# Minibinder variants against Glutaredoxin-1

The target was Glutaredoxin-1.

Target sequence: MTQEFVQSKIKSDTVAVFIKPTCPYCQSAMRLLSKYPFKKGHLEFIDITTQNDMTGIQNYFQQTTGARTVPRVYIGEVCIGGYSDLAALEEQEKLSQELMQIGALQ

Starting binder sequence: SAAERERARAYEQLGEMLRLIRVLRAEARTANEEQLEDILQDVEAAIHFYAEEIKGFTPPYARMLGRALREIRELAEEVREMLRRVRQ

A model of the two together, with the target as the first chain:
């Protein structure tokens, strides 16, 4: 349920962002990413509050990425971190290149 | 107009802040210790985020959002108290 759930959302050519709807940094991450012309189905926002074992999911993030907080941002198979890491890539003008490299953009 | 866009942003943000208070207070009522720790972390992150966002609003809206921010700070204190009780 926990590890399998998270792993099922991570794919080499997509962006998966694990979120909580009440988290304002999650809302900022969603707005930032929504500016890009993603291929249909290649950007997914996953609400972890709908899962029975939300705490287990956050423990998995801690163990595998070093932080249990949301948003948890995967570009392809790599967790880049949270909102601050995503915003840094955008500010450095590197985010578009990362998204193109994995084949996620139209 | 810029004034209309600011008003729209301010009320949208107020709605998000009030929703956060309502949902997280409700979640805290049935939370165990580990869940309360996560809720507190979420509330503290929201405090940090909204404190910075408020700086970008003109005074009437900044005051309105500041009142909501005080309610979020109160929620953090509520959760801290719940944690103290569970840890006894």
């Amino acid at each position: 349920m926990t590890q399998e759930f998270v792993q099922s959302k991570i794919k080499s050519d997509t962006v998966a962002v694990f979120i909580k709807p009440t988290c304002p940094y999650c809302q900022s991450a969603m707005r930032l990413l929504s500016k890009y012309p993603f291929k249909k189905g290649h950007l997914e926002f996953i609400d972890i509050t709908t899962q029975n074992d939300m705490t287990g999911i956050q423990n998995y993030f801690q163990q595998t990425t070093g932080a249990r907080t949301v948003p948890r941002v995967y570009i392809g198979e790599v967790c880049i971190g949270g909102y601050s890491d995503l915003a840094a890539l955008e500010e450095q003008e590197k985010l578009s290149q990362e998204l193109m490299q994995i084949g996620a953009l139209q | 107009s810029a004034a209309e866009r600011e008003r729209a942003r301010a009320y949208e943000q107020l709605g998000e802040m009030l929703r956060l208070i309502r949902v997280l207070r409700a979640e805290a009522r049935t939370a165990n210790e580990e869940q309360l720790e996560d809720i507190l972390q979420d509330v503290e992150a929201a405090i940090h985020f909204y404190a910075e966002e408020i700086k970008g609003f003109t005074p009437p809206y900044a005051r309105m959002l500041g009142r909501a921010l005080r309610e979020i700070r109160e929620l953090a204190e509520e959760v801290r108290e719940m944690l103290r009780r569970v840890r006894q």

All structures and binding outcomes here were computed rather than measured.

## Round 1

The binder's glutamine 41 was changed to threonine and phenylalanine 49 to leucine, both in helix 2. Gln41 had rested against the target's loop residue Thr69, and Phe49 against Pro24 and Tyr25 in a target helix.

With these edits in place, the binder was predicted to fall far short of the starting design, which remained the incumbent. No reliable bound arrangement emerged. Leucine may have covered the target's rings less well than phenylalanine, but the edits could not be judged separately.

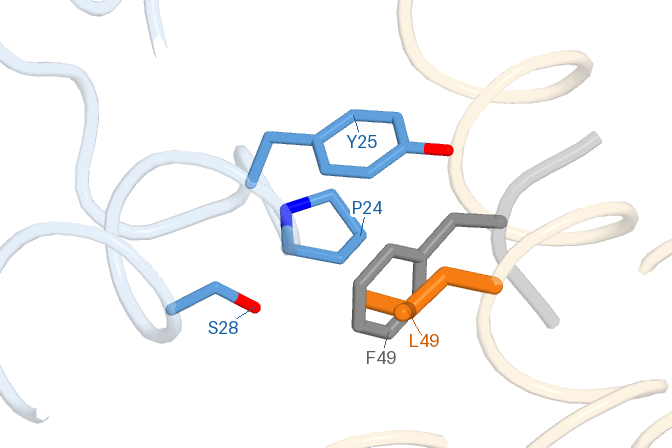
Phenylalanine 49 to leucine, with the old side chain in gray, the new one in orange, and the target's Pro24, Tyr25 and Ser28 in blue. The close-ups each come from a single predicted structure, whose polar contacts are dashed; the text goes by what most predictions agree on, which may be fewer bonds.

## Round 2

In binder helix 2, aspartate 38 went to tryptophan and alanine 46 to glycine. Asp38 had formed a salt bridge with the target's Arg68, and Ala46 had sat against its Pro24.

The modelled interaction lost a great deal of strength against the incumbent, and the binder could not be placed with confidence. Either edit could have been responsible: tryptophan replaces a charge with bulk, while glycine removes a methyl group and tends to loosen helices.

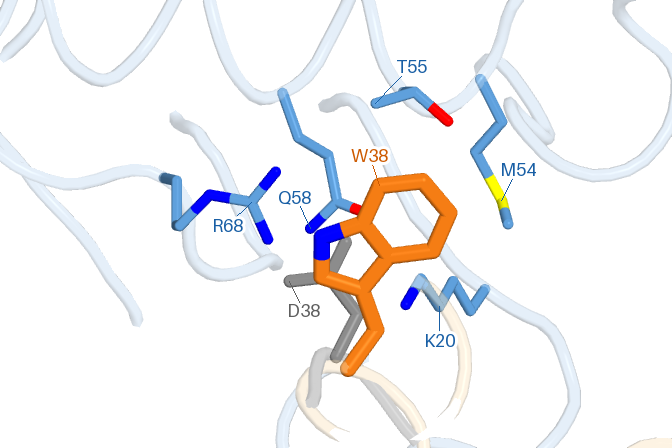
Aspartate 38 to tryptophan, shown with target residues including Lys20, Gln58 and Arg68.

## Round 3

Glutamine 35, in binder helix 2, was changed to methionine. It had only grazed the target's Thr55.

Predicted binding stayed about level, and the incumbent was retained. Met35 touched Thr55 just as lightly, suggesting that the position was too peripheral for a nonpolar side chain to help.

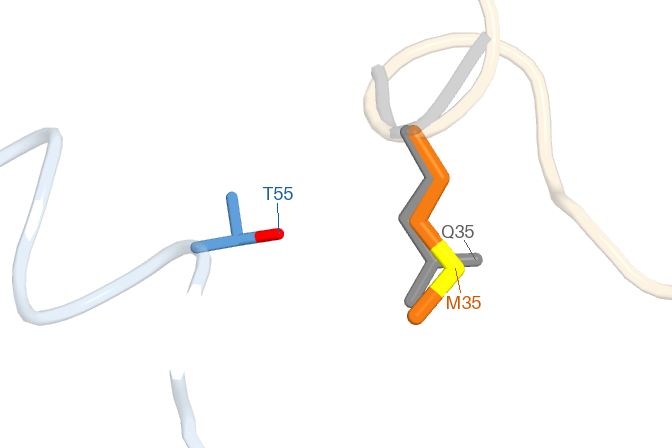
Glutamine 35 to methionine, beside the target's Thr55.

## Round 4

Glutamate 16, in binder helix 1, went to valine. It had made marginal contact with the target's Gln27 and Arg31.

According to the prediction, the edit left the binder no better or worse at holding the target, and it was not kept. Val16 had no consistent partner, so the glutamate's faint contacts had probably contributed little.

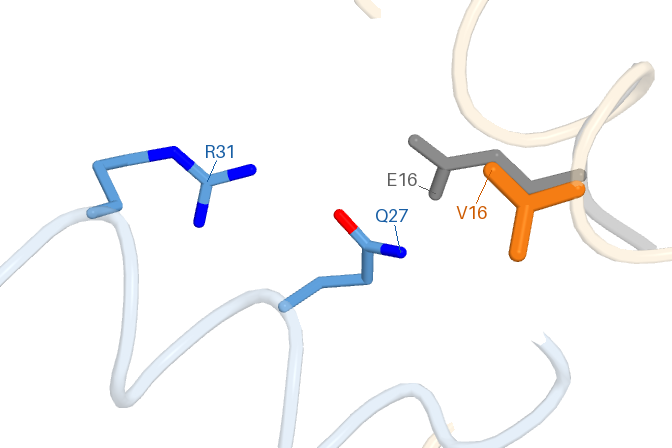
Glutamate 16 to valine, with the target's Gln27 and Arg31.

## Round 5

In binder helix 2, alanine 45 was changed to isoleucine and phenylalanine 49 to lysine. Both had leaned on the target's Tyr25, and Phe49 also on its Pro24.

For this variant, binding was expected to be much weaker than the incumbent's. The model found no convincing complex. A charged lysine facing the target's rings was a plausible cause, though the branched isoleucine might also have fitted poorly.

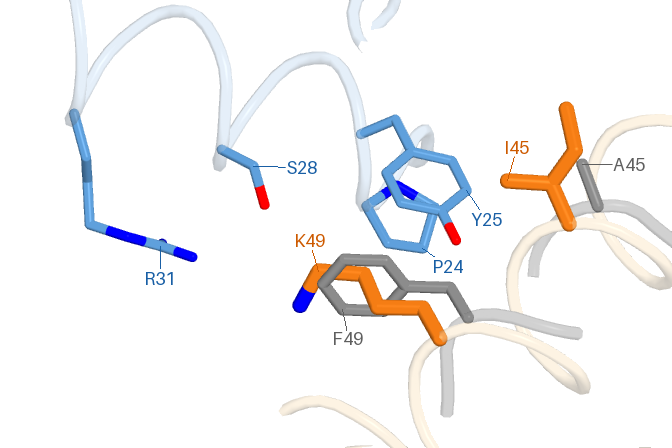
Phenylalanine 49 to lysine and alanine 45 to isoleucine, with the target's Pro24, Tyr25, Ser28 and Arg31.

## Round 6

Glutamate 34, in binder helix 2, went to threonine. It had lain against the target's Thr55 and hydrogen-bonded to its Asn59.

With threonine in place, the binder was predicted to outbind the incumbent, and it became the new incumbent. Thr34 only brushed the target's Thr55 and Arg68, and the hydrogen bond was gone. These reduced contacts did not explain the gain.

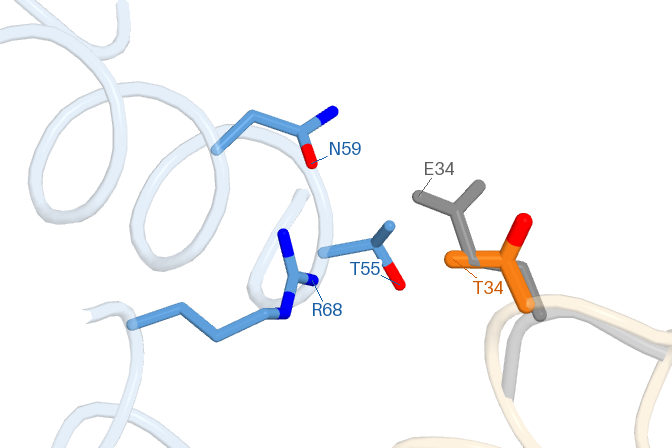
Glutamate 34 to threonine, with the target's Thr55, Asn59 and Arg68.

## Round 7

The binder's phenylalanine 49 was changed to lysine, this time alone. Its ring had covered the target's Pro24 and Tyr25.

The computed interaction lost much of its strength against the incumbent, and no dependable binding mode remained. This edit was therefore enough to cause a loss like that of round 5. A flexible, charged chain was probably a poor substitute for an aromatic face against proline and tyrosine rings.

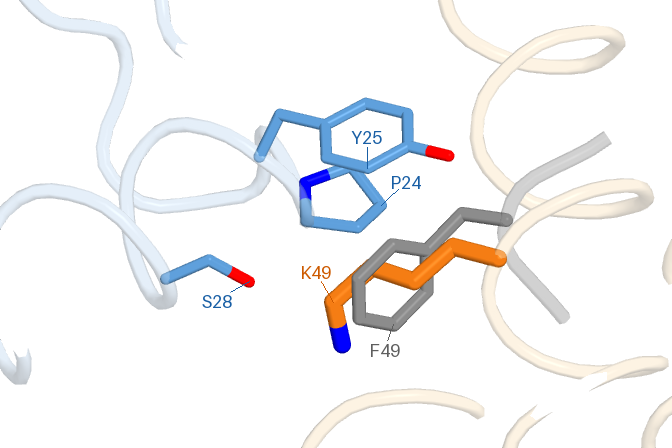
Phenylalanine 49 to lysine, with the target's Pro24, Tyr25 and Ser28.

## Round 8

The binder's threonine 34 went to glutamine and alanine 45 to methionine. Thr34 had skimmed the target's Thr55 and Arg68, while Ala45 had sat against its Tyr25.

Predicted binding went up, and both edits entered the incumbent. Gln34 settled against Arg68, and Met45 reached the target's Thr69 while keeping contact with Tyr25. The longer side chains may have filled the interface more completely, although neither could be credited alone.

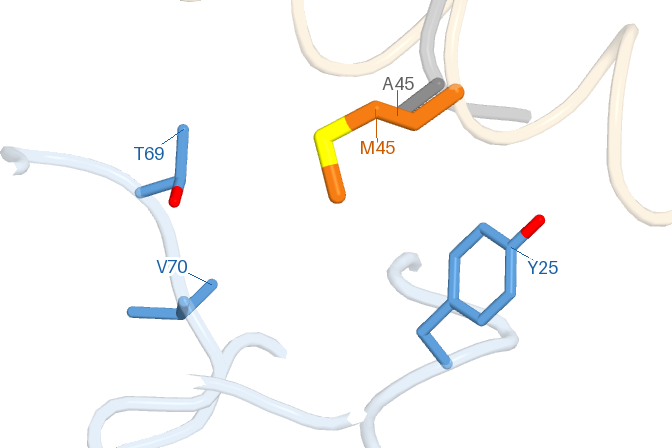
Alanine 45 to methionine, with the target's Tyr25, Thr69 and Val70.

## Round 9

Arginine 19, in binder helix 1, was changed to methionine, and aspartate 42, in helix 2, to threonine. Arg19 had just reached the target's Pro21, and Asp42 had formed a salt bridge with its Lys20.

According to the prediction, the pair made the binder far worse than the incumbent at holding the target. Met19 lay against the target's Pro21 and Thr22, and binder Leu24 also met Thr22. However, Thr42 only grazed the target's Thr22 and Cys23, and binder Gln41 and Met45 came away from target Thr69. The new packing apparently could not make up for losing the salt bridge and the hold on that loop.

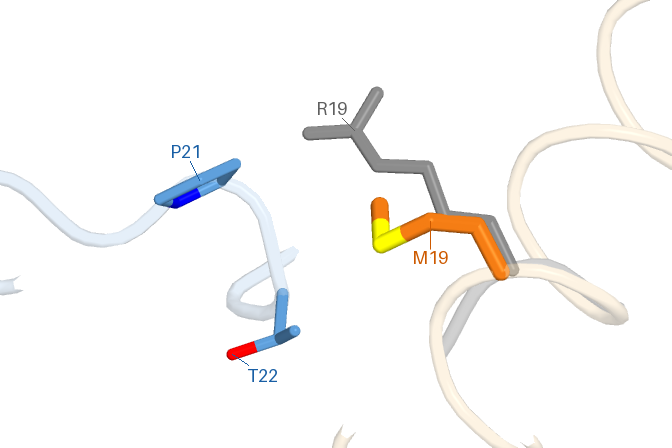
Arginine 19 to methionine, with the target's Pro21 and Thr22.

## Round 10

The binder's leucine 20, in helix 1, went to asparagine and methionine 45 to phenylalanine. Leu20 had rested on the target's Thr22, and Met45 had spanned its Tyr25 and Thr69.

Binding was expected to be far weaker than the incumbent's. Yet Phe45 kept methionine's partners, Asn20 stayed against Thr22 and hydrogen-bonded to its backbone, and binder Leu24 also reached Thr22. The contacts did not account for the loss, though burying a polar amide or accommodating a rigid ring might have been costly.

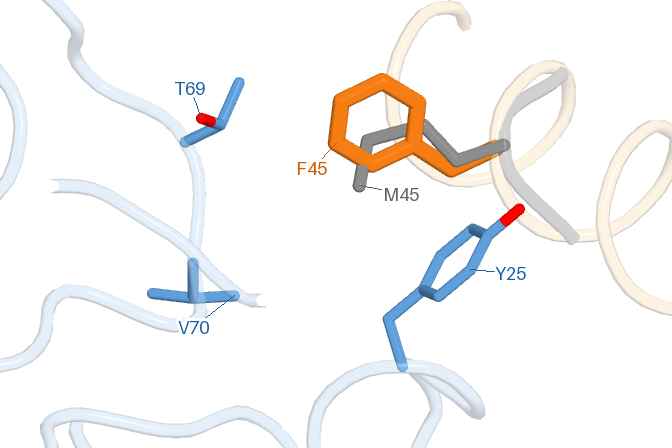
Methionine 45 to phenylalanine, with the target's Tyr25, Thr69 and Val70.

## Round 11

In binder helix 2, phenylalanine 49 was changed to glutamine and tyrosine 50 to isoleucine. Both rings had pressed against the target's Pro24, and Phe49 also against its Tyr25.

With these edits in place, the binder was predicted to underperform the incumbent by a wide margin. Its placement on the target became uncertain, probably because the aromatic surface around Pro24 had been removed.

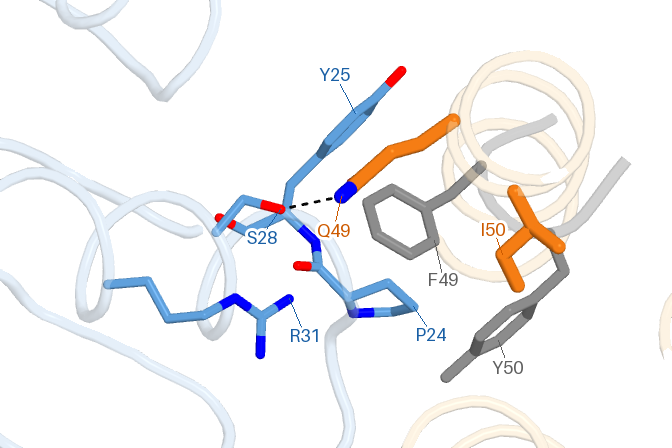
Phenylalanine 49 to glutamine and tyrosine 50 to isoleucine, with the target's Pro24, Tyr25, Ser28 and Arg31.

## Round 12

The binder's glutamate 16 went to asparagine and histidine 48, in helix 2, to glutamate. In the incumbent, Glu16 had no lasting target contact, and His48 only brushed the target's Tyr25.

The modelled interaction gained strength over the incumbent, and both edits were carried forward. Asn16 hydrogen-bonded to the target's Gln27, and Glu48 to its Tyr25, whose hydroxyl is a natural donor for a carboxylate. Either bond could have contributed.

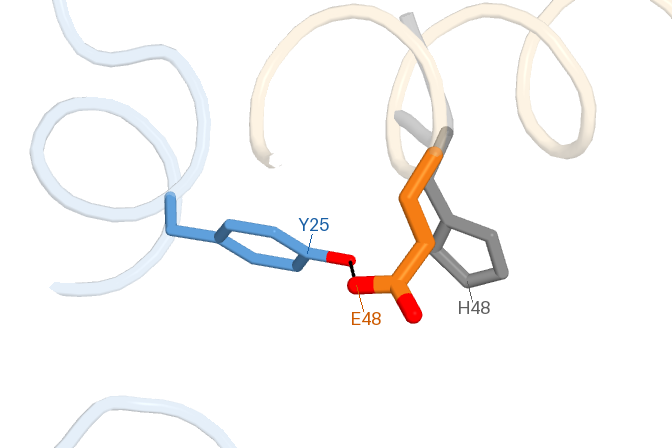
Histidine 48 to glutamate, beside the target's Tyr25.

## Round 13

The binder's aspartate 38, which had formed a salt bridge with the target's Arg68, was changed to glutamate.

Predicted binding went down sharply, and the incumbent stood. Glu38 paired with both Lys20 and Arg68 of the target. Binder Glu12 gained a salt bridge to target Arg31, although binder Arg9 brought a like charge close to that residue. Meanwhile, binder Gln41 and Met45 left target Thr69, and Glu48 lost its bond to target Tyr25. The extra methylene may have shifted the binder out of its close fit.

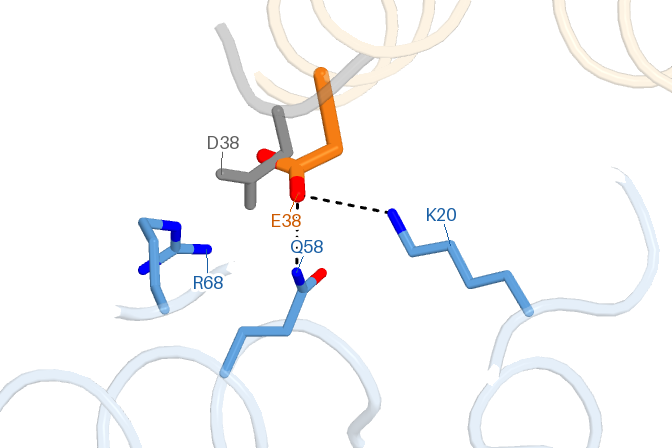
Aspartate 38 to glutamate, with the target's Lys20, Gln58 and Arg68.

## Round 14

The binder's asparagine 16 went to serine. It had hydrogen-bonded to the target's Gln27.

According to the prediction, the binder held the target about as well as before, so the incumbent kept Asn16. The shorter serine scarcely reached Gln27. That hydrogen bond thus seemed dispensable, which pointed indirectly to binder Glu48 as the likelier source of the gain in round 12.

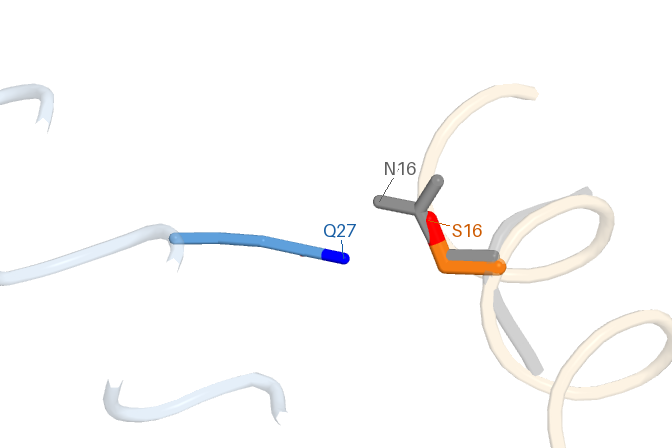
Asparagine 16 to serine, beside the target's Gln27.

## Round 15

The binder's aspartate 38, the salt-bridge partner of the target's Arg68, was changed to glutamine.

For this variant, binding was expected to be much weaker than the incumbent's. Gln38 made only glancing contact with the target's Lys20, Gln58 and Arg68. Binder Glu12 paired with target Arg31 and binder Asn16 leaned on target Gln27, but the Thr69 packing and Tyr25 hydrogen bond were lost as in round 13. Position 38 appeared to need both a negative charge and a short reach.

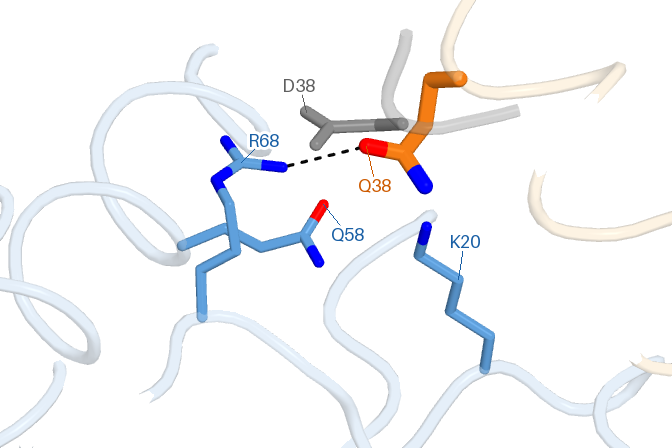
Aspartate 38 to glutamine, with the target's Lys20, Gln58 and Arg68.

## Round 16

The binder's glutamine 41 went to threonine on its own. It had rested against the target's Thr69.

With threonine in place, the binder was predicted to roughly match the incumbent, which was retained. Thr41 touched Thr69 only lightly, at little apparent cost. This suggested that leucine at position 49 had driven the loss in round 1, although the surrounding sequence had since changed.

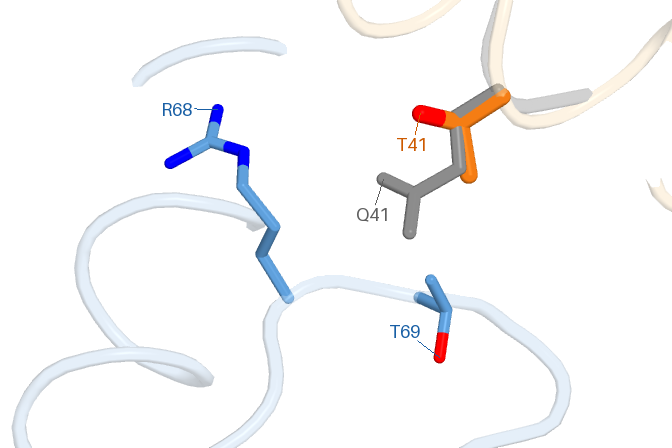
Glutamine 41 to threonine, with the target's Arg68 and Thr69.

## Round 17

The binder's phenylalanine 49 was changed to aspartate. It had lain across the target's Pro24 and Tyr25.

The computed interaction weakened greatly against the incumbent, leaving no trustworthy bound structure. Negative charge fared as poorly as positive charge had, consistent with a need for a broad nonpolar face here.

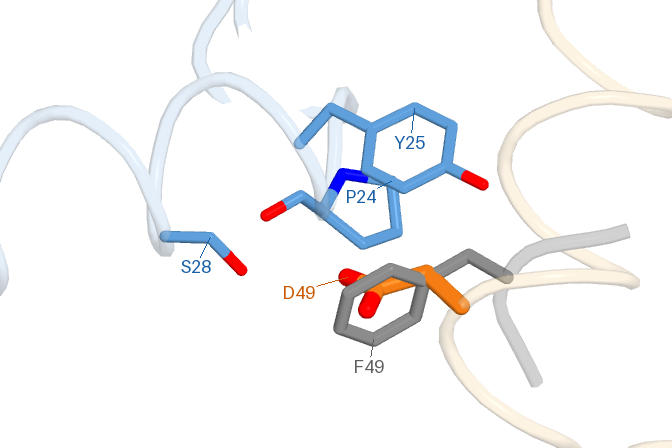
Phenylalanine 49 to aspartate, with the target's Pro24, Tyr25 and Ser28.

## Round 18

The binder's leucine 20 went to methionine and tyrosine 50 to isoleucine. Leu20 had sat against the target's Thr22, and Tyr50 against its Pro24.

Predicted binding fell far below the incumbent's. Met20 contacted both Thr22 and Pro24, but Ile50 hardly reached Pro24, and binder Glu48 lost its hydrogen bond to target Tyr25. Removing the ring at position 50 was a plausible cause, though neither edit was tested alone.

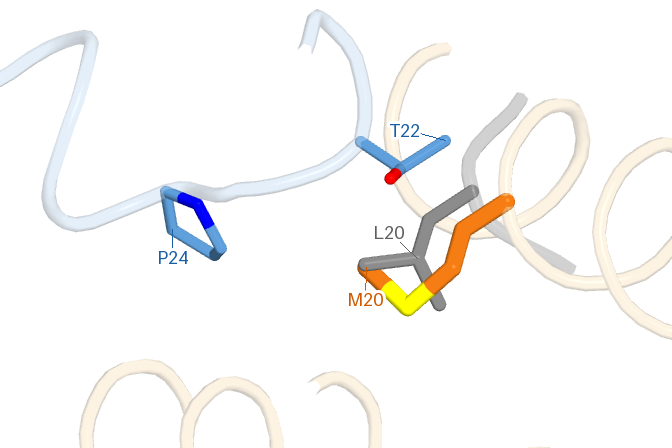
Leucine 20 to methionine, with the target's Thr22 and Pro24.

## Round 19

Glutamine 13, in binder helix 1, was changed to methionine, and glutamate 52, in helix 2, to proline. Neither had made consistent contact with the target.

According to the prediction, the edits made the binder no better or worse at holding the target, and they were not kept. Both new residues also stayed clear of the interface. Proline usually disrupts helices, but may have been tolerated because it lay beyond the contacting stretch.

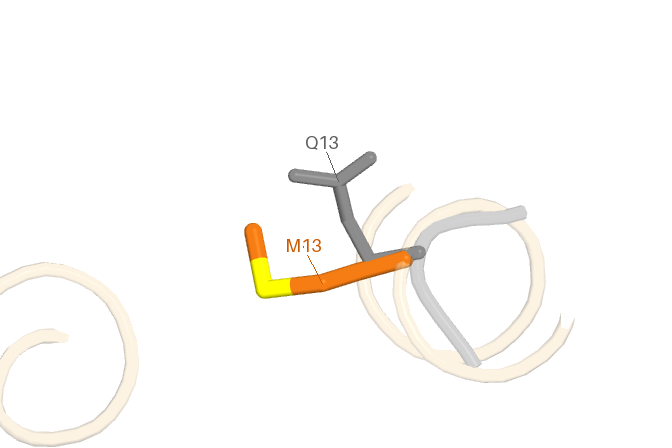
Glutamine 13 to methionine, with no target residue near enough to be drawn.

## The best design

The best design overall was the incumbent from round 12, which was predicted with a confident interface and was expected to bind far better than the start. Its net edits were glutamate 16 to asparagine, glutamate 34 to glutamine, alanine 45 to methionine and histidine 48 to glutamate. In this complex, binder Gln34 rested on the target's Thr55, whereas in round 8 it had rested on Arg68.

Final binder sequence: SAAERERARAYEQLGNMLRLIRVLRAEARTANEQQLEDILQDVEMAIEFYAEEIKGFTPPYARMLGRALREIRELAEEVREMLRRVRQ

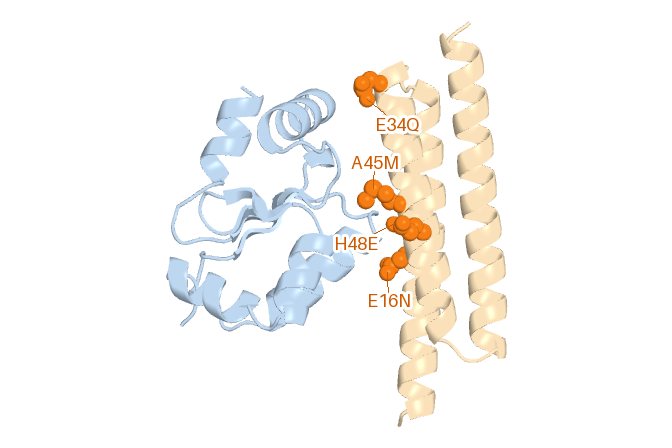
The whole final complex, with the target in pale blue, the binder in pale orange and the side chains that differ from the start as orange spheres.

## What the target wants from a binder

The predictions favored an interface carried mainly by binder helix 2, with nonpolar side chains around the target's Pro24 and Tyr25. Aromatic Phe49 was the clearest requirement, since every variant that replaced it lacked a reliable complex. Aromatic Tyr50 and small Ala46 also met the proline, and flexible Met45 spanned target Tyr25 and Thr69, though the evidence for these came from paired edits. From helix 1, aliphatic Leu20 and the unvaried Val23 covered target Thr22.

Around that patch, the predictions favored precisely placed acids on the binder, above all a short aspartate at 38 for target Arg68. Paired edits also supported Asp42 for target Lys20 and Glu48 for target Tyr25. Neutral polar residues at binder position 34 featured in better designs than the original glutamate, while positions 13, 16, 35, 41 and 52 tolerated the substitutions tried.

The changes to avoid were charged or smaller residues at 49 and longer or neutral ones at 38. Extra contacts were no guarantee of stronger predicted binding, as several variants gained salt bridges or packing elsewhere, loosened their hold on the target's Tyr25 or Thr69, and fared far worse.